# Reworking a nanobody against a *Helicobacter* PH domain-containing protein, mutant by mutant

The target is a PH domain-containing protein from *Helicobacter*, and the sequence used may be only one domain of it.

Target sequence: MNGTKKKEIESWLDSLKIALLESDSQKAFEITQNLPFNTDFIETIQHNDNDMLEYLNIAKELITQTIHLLHENKNSTRMQLDKIRQTRLFFM

The binder is a nanobody, a single antibody domain that usually grips its target with three loops, CDR1, CDR2 and CDR3.

Starting nanobody: QVQLVESGGGLVQAGGSLRLSCAASGRTFLIDSMGWFRQAPGKEREIVGAIRIESGRTYYADSVRGRVTISRDYAQNTVYLQMNSLKPEDTAVYYCAATIRYLREGELRPENFDYWGQGTQVTVSS

Co-folded model of the target and the binder:
């Protein structure tokens, strides 16, 4: 994995953490819908890239926490929950 | 919200060893890194070392390099500071701290950490 992609993923993770810290469910949801992960990322995992495994584990946990925040928020919709659950499945 | 609780401080003879623990609770999924700071009487709080929780990658300040080890128990959200070859100048209150964002070595300063424990006293006698 090159350094530019690593920085992109780290920035995405940081922004999601900040949205969760602020309890901003709509911003957190929007961030989860713009994944920095693609098919090439999956192939990297198959090559035992420890950094990628770390990023995947962090992303999955943060997406799970976003689902929890959406459940608590009166303004979240069933459509949003369905979309983010599908997003999480990408990491399973 | 993240709460940090230190334990394991105490009195130890010079040359001895001591292991400090820091248990994190609450919204621990936010934590990127945890670290240990210390503050001796009349001095400013200074970094001892830090660990990125997911990777286990560590940083150590020059003043303690080779004498301390930071490790983690990921399942229990606990970080440890093992201190060996302790010297009287290691006497200080030791603080556990956590940050939600990645900090480079030059950014490992107290003002950049988001959560703090209450501290545990370590006293190294001659």
């Amino acid at each position: 994995m090159n350094g530019t992609k690593k920085k992109e993923i780290e920035s995405w993770l940081d922004s999601l953490k900040i949205a969760l810290l602020e309890s901003d469910s709509q911003k957190a949801f929007e961030i989860t819908q713009n994944l920095p992960f693609n098919t090439d990322f999956i192939e990297t995992i198959q090559h035992n890239d420890n950094d990628m495994l770390e990023y995947l584990n962090i992303a999955k946990e943060l997406i799970t926490q976003t689902i929890h925040l959406l459940h608590e928020n009166k303004n979240s919709t069933r459509m949003q929950l369905d979309k983010i659950r599908q997003t999480r499945l990408f990491f399973m | 919200q993240v709460q940090l609780v230190e334990s394991g401080g105490g009195l130890v003879q010079a040359g001895g060893s001591l292991r400090l623990s820091c248990a994190a609770s609450g919204r621990t999924f936010l934590i990127d890194s945890m670290g240990w700071f210390r503050q001796a009487p009349g001095k400013e709080r200074e970094i001892v070392g830090a660990i990125r929780i997911e990777s286990g990658r560590t940083y150590y300040a020059d003043s303690v390099r080779g004498r301390v080890t930071i490790s983690r128990d990921y399942a229990q959200n606990t970080v440890y500071l093992q201190m060996n070859s302790l010297k009287p100048e290691d006497t200080a209150v030791y603080y556990c701290a956590a940050t939600i964002r990645y900090l480079r070595e030059g950014e490992l300063r107290p003002e950049n950490f988001d959560y703090w424990g209450q501290g545990t006293q370590v006293t190294v006698s001659s």

Numbering is sequential along each chain, not an antibody scheme. Nobody tested any of this at the bench: the structures and every effect on binding are a model's predictions.

The starting design did not sit anywhere definite. The model gave no placement on the target that could be trusted, so its contacts can't be described. CDR1 carried Phe29, Leu30 and Asp32, CDR2 carried Glu54, and the long CDR3 included Ile100, Arg101 and Tyr102. Each mutant below was made from the best design so far and compared with it.

## 1. Asp32→Asn

This mutation was in CDR1. It swapped a negatively charged side chain for a neutral one of nearly the same size. With no reliable placement for the parent, what Asp32 touched is unknown.

With Asp32→Asn, binding was predicted to improve, by a plain margin. Asn32 made only light contact with the target's Lys17. That is too little to explain the gain, and losing a negative charge beside a lysine isn't an obvious benefit. Asn32 was carried forward.

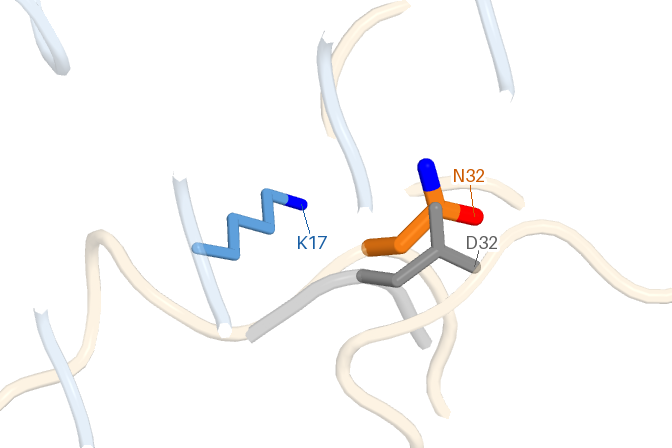
Close-up of Asp32→Asn near the target's Lys17, with the old side chain in gray, the new one in orange and the target in blue. Each close-up shows one of several predicted models, with close polar atoms joined by dashes; a bond that most other predictions lack is treated as absent in the text.

## 2. Ile100→Leu with Arg101→Ala

Both mutations were in CDR3. The backbone of Ile100 hydrogen-bonded to the target's Lys17, and Arg101 lay against the target's Asp14. Leucine is about as large and greasy as isoleucine, while alanine removes nearly all of the arginine, charge included.

Swapped into the best design so far, the pair was predicted to impair binding badly. The model no longer found a dependable placement, so there are no new contacts to read. Losing a positive charge next to Asp14 may be part of it, but the two mutations were never separated. Neither was kept.

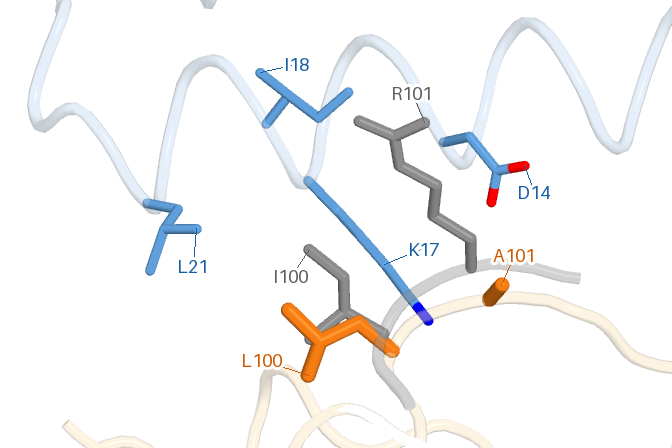
Close-up of Ile100→Leu and Arg101→Ala, with the target's Asp14, Lys17, Ile18 and Leu21.

## 3. Leu30→Phe with Arg109→Ser

Leu30, in CDR1, hydrogen-bonded to the target's Lys17 through its backbone and also rested its side chain on that lysine. Arg109, in CDR3, had no steady contact with the target.

This mutant was predicted to bind more strongly, by a plain margin. Phe30 kept the backbone hydrogen bond and now covered Lys17, Leu20, Leu21, Leu62 and Gln65. Nearby, Arg27 and Ile100 came to rest on Leu21, and Phe29 reached Ile58. In exchange, Arg27 lost a hydrogen bond to the backbone of Leu20, Phe29 left Gln65, and the binder's Glu54 left Ile58.

The likely reason is that a larger aromatic side chain covers more of a greasy patch. Ser109 touched nothing, as Arg109 had, but the mutations came together, so its share is unknown. Phe30 and Ser109 both joined the best design so far.

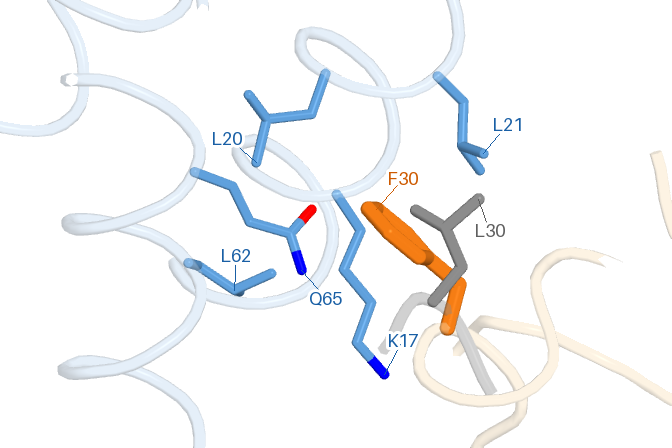
Close-up of Leu30→Phe, with the target's Lys17, Leu20, Leu21, Leu62 and Gln65.

## 4. Phe30→Arg with Asn32→Ser

Both mutations were in CDR1. Phe30 had the broad contact just described, plus its backbone hydrogen bond to Lys17. Asn32 lightly touched the target's Lys17 and Glu54.

With these two mutations, binding was predicted to weaken by a large margin, and the placement became unreliable. Arginine would put a positive charge among leucines and close to Lys17, which plausibly hurt. Serine is also shorter than asparagine, and this mutant can't divide the blame. The best design so far stayed as it was.

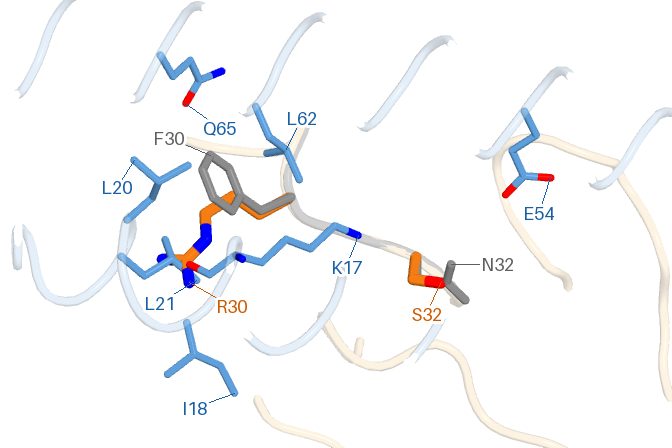
Close-up of Phe30→Arg and Asn32→Ser, laid onto the earlier design's pose, with the target's Lys17, Ile18, Leu20, Leu21, Glu54, Leu62 and Gln65.

## 5. Phe30→Thr

Here position 30 changed alone. The large aromatic side chain, lying across Lys17, Leu20, Leu21, Leu62 and Gln65, gave way to a small, partly polar one.

Swapped into the best design so far, Phe30→Thr was predicted to impair binding severely. The backbone hydrogen bond to Lys17 survived, but the side chain now reached only Leu21. Phe29 swapped Ile58 and Glu61 for Gln65, and Tyr102 lost Leu13. Two new polar contacts, Arg27 hydrogen-bonding to Ser23 and a salt bridge from the binder's Arg52 to the target's Glu54, evidently didn't make up for it.

The inference is that the backbone bond isn't enough without a large greasy side chain. Phe30 stayed.

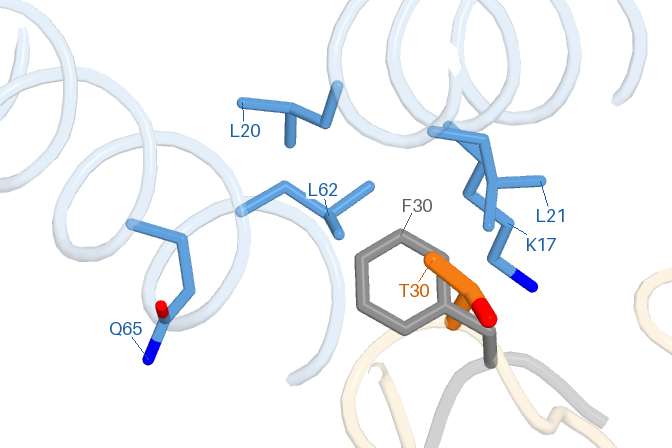
Close-up of Phe30→Thr, with the target's Lys17, Leu20, Leu21, Leu62 and Gln65.

## 6. Phe30→His with Arg101→Asp

Histidine still has an aromatic ring, but a smaller and more polar one than the phenylalanine covering the leucines. In CDR3, Arg101 rested on the target's Asp14, and aspartate reverses its charge.

This mutant was predicted to bind much less strongly, and the model could not place it with any confidence. Asp101 would face Asp14 with a like charge, and His30 suits a greasy patch less well. Either could have done the damage. Neither was adopted.

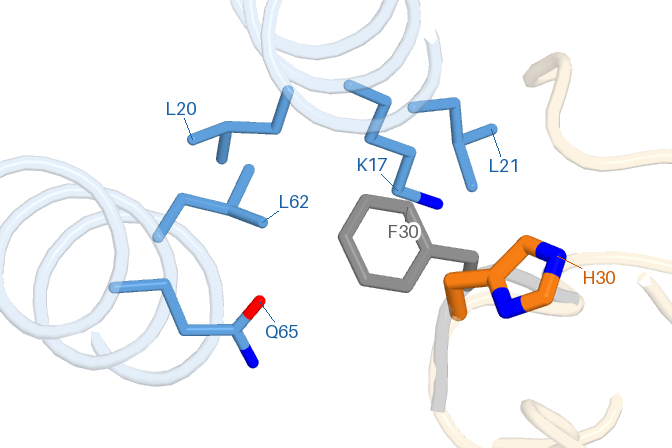
Close-up of Phe30→His, laid onto the earlier design's pose, with the target's Lys17, Leu20, Leu21, Leu62 and Gln65.

## 7. Asn32→Asp

This put the original aspartate back at position 32, now beside Phe30 and Ser109. Asn32 was making light contact with the target's Lys17 and Glu54.

With Asn32→Asp, binding was predicted to weaken greatly, and the placement was lost. A negative charge near Glu54 could be unwelcome, though Lys17 is just as close and should favor it. The light contacts don't really account for so large a drop. Asn32 remained.

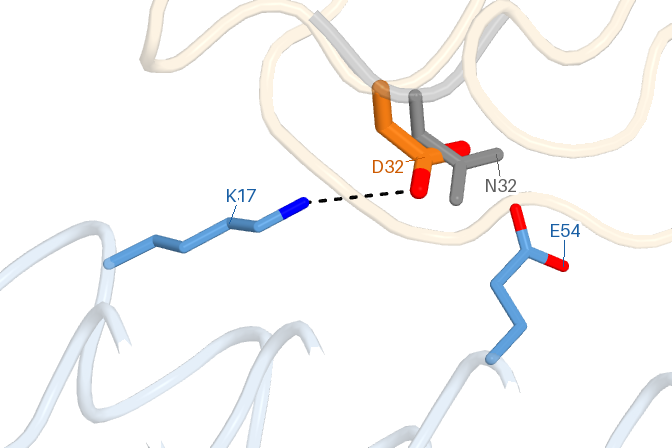
Close-up of Asn32→Asp, with the target's Lys17 and Glu54.

## 8. Arg104→Lys with Tyr115→Ile

Both mutations were in CDR3. Arg104 sat near the target's Lys7, two positive charges close together, and lysine keeps that charge. Tyr115 just grazed Leu21, and isoleucine is greasy but not aromatic.

Swapped into the best design so far, the pair was predicted to impair binding by a large margin, with no dependable placement. The contacts don't explain this: one change was conservative and the other affected a slight touch. The old residues were retained.

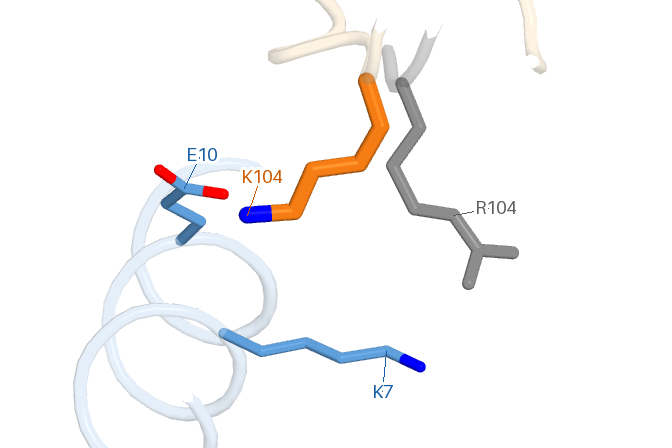
Close-up of Arg104→Lys, laid onto the earlier design's pose, with the target's Lys7 and Glu10.

## 9. Ser55→Leu with Tyr102→Phe

Ser55, in CDR2, lightly touched the target's Glu54. Tyr102, in CDR3, did much more: it lay against Glu10, Leu13 and Tyr55, its backbone hydrogen-bonded to Asp14, and its side chain hydrogen-bonded to Glu54. Phenylalanine keeps the ring but lacks the hydroxyl.

This mutant was predicted to bind far less strongly, and no trustworthy placement came out. Phe102 can't make the side-chain hydrogen bond to Glu54, which may matter. Leu55 would also set a greasy side chain beside that same charged residue, so the cause stays open. Neither mutation was carried forward.

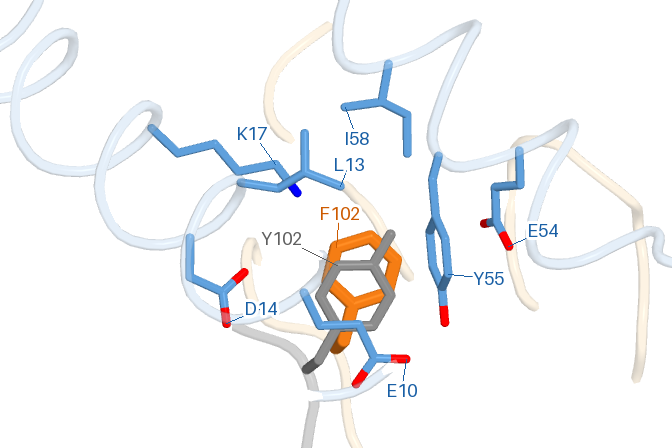
Close-up of Tyr102→Phe, with the target's Glu10, Leu13, Asp14, Lys17, Glu54, Tyr55 and Ile58.

## 10. Asn32→Gln with Ser55→Thr

Both changes kept the side chains polar and made them slightly larger. Asn32 lightly touched the target's Lys17 and Glu54, and Ser55 lightly touched Glu54.

With this pair, binding was predicted to weaken sharply, and the model lost its placement. Extra bulk in a tight spot is one possibility, but such faint contacts can't confirm it, nor say which mutation mattered. The best design so far was unchanged.

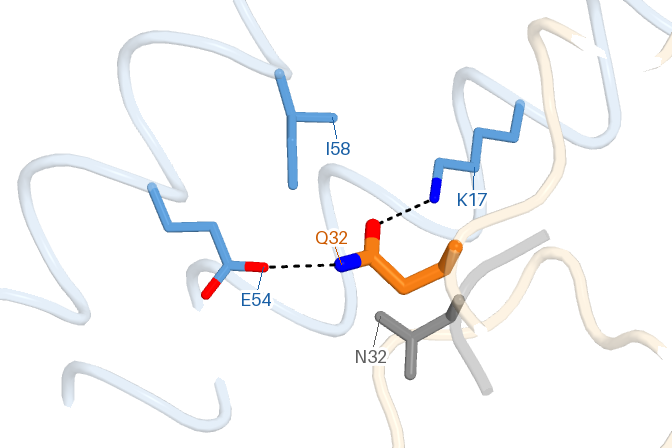
Close-up of Asn32→Gln, with the target's Lys17, Glu54 and Ile58.

## 11. Tyr102→Thr

Now position 102 changed alone. Threonine keeps a hydroxyl but has no ring, whereas Tyr102 lay against Glu10, Leu13 and Tyr55 and hydrogen-bonded to Asp14 and Glu54.

Swapped into the best design so far, Tyr102→Thr was predicted to impair binding by a large margin, and the placement became unreliable. The likely reason is that threonine is too small to replace the tyrosine's contacts. Tyr102 stayed.

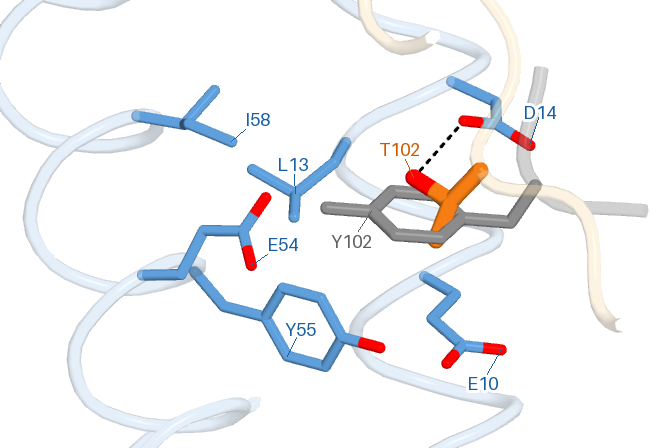
Close-up of Tyr102→Thr, with the target's Glu10, Leu13, Asp14, Glu54, Tyr55 and Ile58.

## 12. Ile53→Val

Ile53, in CDR2, had no steady contact with the target. Valine is also greasy, just slightly smaller.

The Ile53→Val mutant was predicted to bind less strongly, by a plain rather than a large margin. Val53 touched nothing either, but the hydrogen bond from Phe30's backbone to Lys17 disappeared. The effect may be indirect, through small shifts in the binder, though the contacts don't show how. Ile53 was kept.

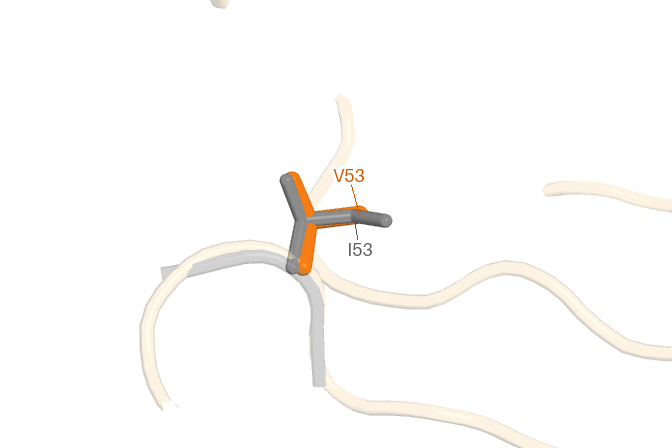
Close-up of Ile53→Val, where no target residue is close enough to be drawn.

## 13. Glu54→Arg

Both chains have a glutamate numbered 54. The binder's, in CDR2, lay against the target's, and this mutation turned the binder's negative side chain into a longer, positive one.

With Glu54→Arg, binding was predicted to improve by a large margin. Arg54 rested on the target's Glu54 and Ile58, although it also came near the positive Lys17. Elsewhere, Gln1's side chain gained a hydrogen bond to the backbone of Leu21, and Ile100 now lay on Lys17.

The simplest inference is that a pair of like charges became a pair of opposite ones. Arg54 joined Asn32, Phe30 and Ser109 in the best design so far.

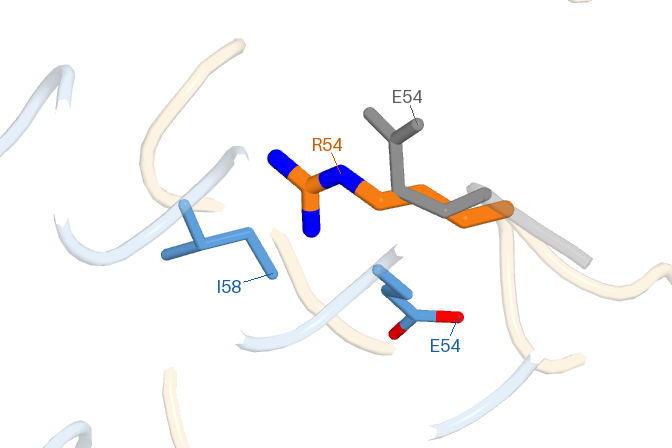
Close-up of Glu54→Arg, with the target's Glu54 and Ile58.

## 14. Phe29→Arg with Arg101→Asn

Phe29, in CDR1, lay against the target's Ile58, Glu61 and Leu62. Arg101, in CDR3, rested on Asp14, and asparagine is shorter and uncharged.

Swapped into the best design so far, the pair was predicted to impair binding severely, with no reliable placement left. Arg29 might have approached Glu61 favorably, but it would also give up an aromatic side chain beside Ile58 and Leu62. Asn101 would lose the charge facing Asp14. The two effects can't be separated, and both old residues stayed.

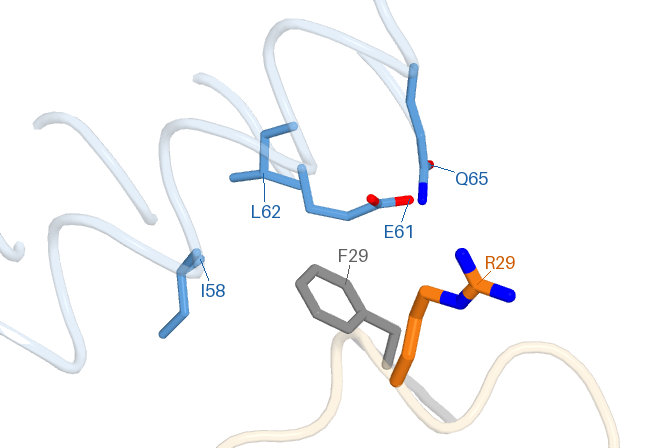
Close-up of Phe29→Arg, laid onto the earlier design's pose, with the target's Ile58, Glu61, Leu62 and Gln65.

## 15. Tyr102→Gly with Arg104→Gln

Tyr102 still had its contacts with Glu10, Leu13 and Tyr55 and its hydrogen bonds to Asp14 and Glu54. Arg104 lay against the target's Lys7 despite the like charges. Glycine has no side chain, and glutamine is neutral.

This mutant was predicted to bind less strongly, by a plain margin. Gly102 kept only the backbone hydrogen bond to Asp14, and Gln104 lightly touched Lys7 and Glu10. New polar contacts appeared: Asn32 hydrogen-bonded to Glu10, Arg52 formed a salt bridge with Glu10, and Arg54 formed one with the target's Glu54.

These apparently didn't repay the loss of the tyrosine side chain, though the paired change at 104 leaves some doubt. Neither mutation was kept.

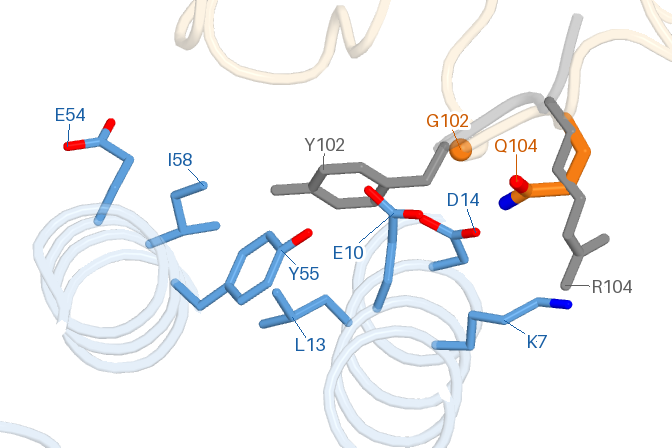
Close-up of Tyr102→Gly and Arg104→Gln, with the target's Lys7, Glu10, Leu13, Asp14, Glu54, Tyr55 and Ile58.

## 16. Pro110→Ala

Pro110, in CDR3, had no steady contact with the target. Alanine is smaller and lets the backbone flex more.

With Pro110→Ala, binding was predicted to hold steady. Ala110 touched nothing either, which fits a position away from the interface. With no gain to justify it, the mutation was not carried forward.

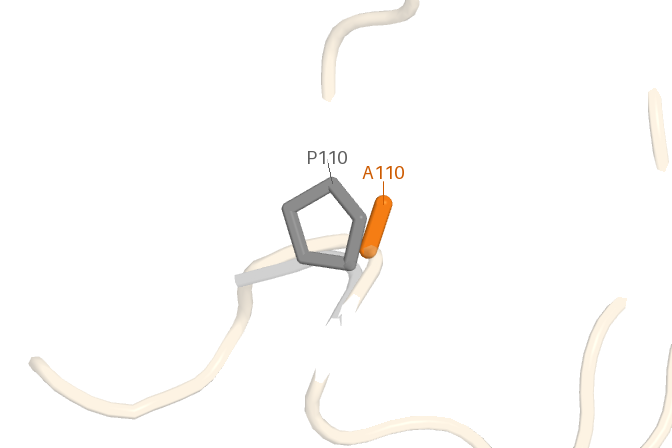
Close-up of Pro110→Ala, where no target residue is close enough to be drawn.

## 17. Tyr102→Asn

This was another single change at position 102. Asparagine is polar and can hydrogen-bond, but it is much smaller than tyrosine and has no aromatic ring.

Swapped into the best design so far, Tyr102→Asn was predicted to impair binding by a large margin, and the model had no dependable placement for it. As with threonine, the likely reason is that a small polar side chain can't cover what the tyrosine covered. Tyr102 stayed.

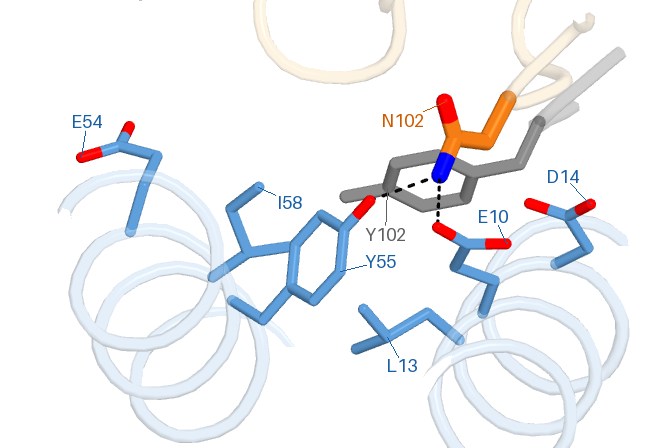
Close-up of Tyr102→Asn, with the target's Glu10, Leu13, Asp14, Glu54, Tyr55 and Ile58.

## The best design overall

The best design was the Glu54→Arg mutant, which differs from the start by Leu30→Phe, Asp32→Asn, Glu54→Arg and Arg109→Ser. It was predicted to bind far better than the starting design, and the model placed it with confidence. Whether it really binds is unknown.

Final nanobody: QVQLVESGGGLVQAGGSLRLSCAASGRTFFINSMGWFRQAPGKEREIVGAIRIRSGRTYYADSVRGRVTISRDYAQNTVYLQMNSLKPEDTAVYYCAATIRYLREGELSPENFDYWGQGTQVTVSS

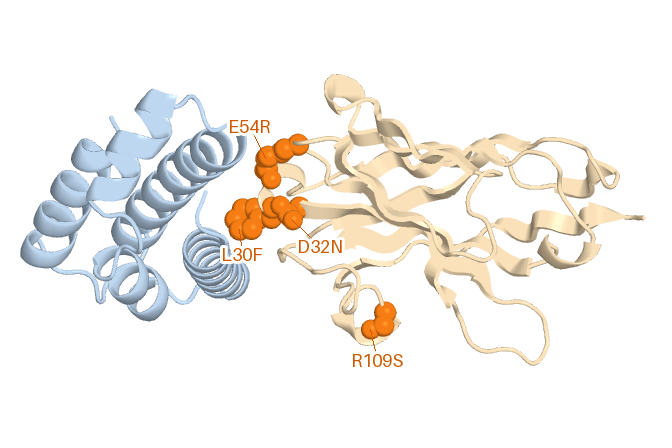
The whole final complex, with the target in pale blue, the binder in pale orange and the side chains that differ from the start as orange spheres.

## What this target wants from a binder

The predicted site lies on the target's helices, where greasy residues (Leu13, Leu20, Leu21, Ile58, Leu62) mix with charged ones (Asp14, Lys17, Glu54, Glu61). The predictions favor a binder that matches both.

Position 30 wants a large, greasy aromatic side chain. Phenylalanine did best, and threonine alone was much worse. Arginine and histidine also fared badly, but each had a partner mutation. Phe29 appears to serve the neighboring Ile58 and Leu62, though its one replacement was also paired.

Position 102 wants tyrosine. Threonine and asparagine, both small and without a ring, each failed alone. Phenylalanine and glycine did worse too, but in pairs, so the hydroxyl's own value is likely rather than shown.

Position 54 of the binder wants a positive charge facing the target's Glu54, and a negative one there is best avoided. Arg101 probably plays a similar role opposite Asp14: alanine, aspartate and asparagine all came with large predicted losses, but never alone.

Position 32 favors asparagine. Aspartate was worse in both backgrounds, and serine and glutamine failed in pairs, for reasons the contacts don't make clear. Ile100 is best left alone, since its backbone bonds to Lys17 and its side chain rests on Ile18 and Leu21, though its only replacement was paired.

Finally, distance from the target doesn't guarantee freedom to mutate. Pro110→Ala changed nothing noticeable, yet Ile53→Val cost binding in the predictions without either residue touching the target.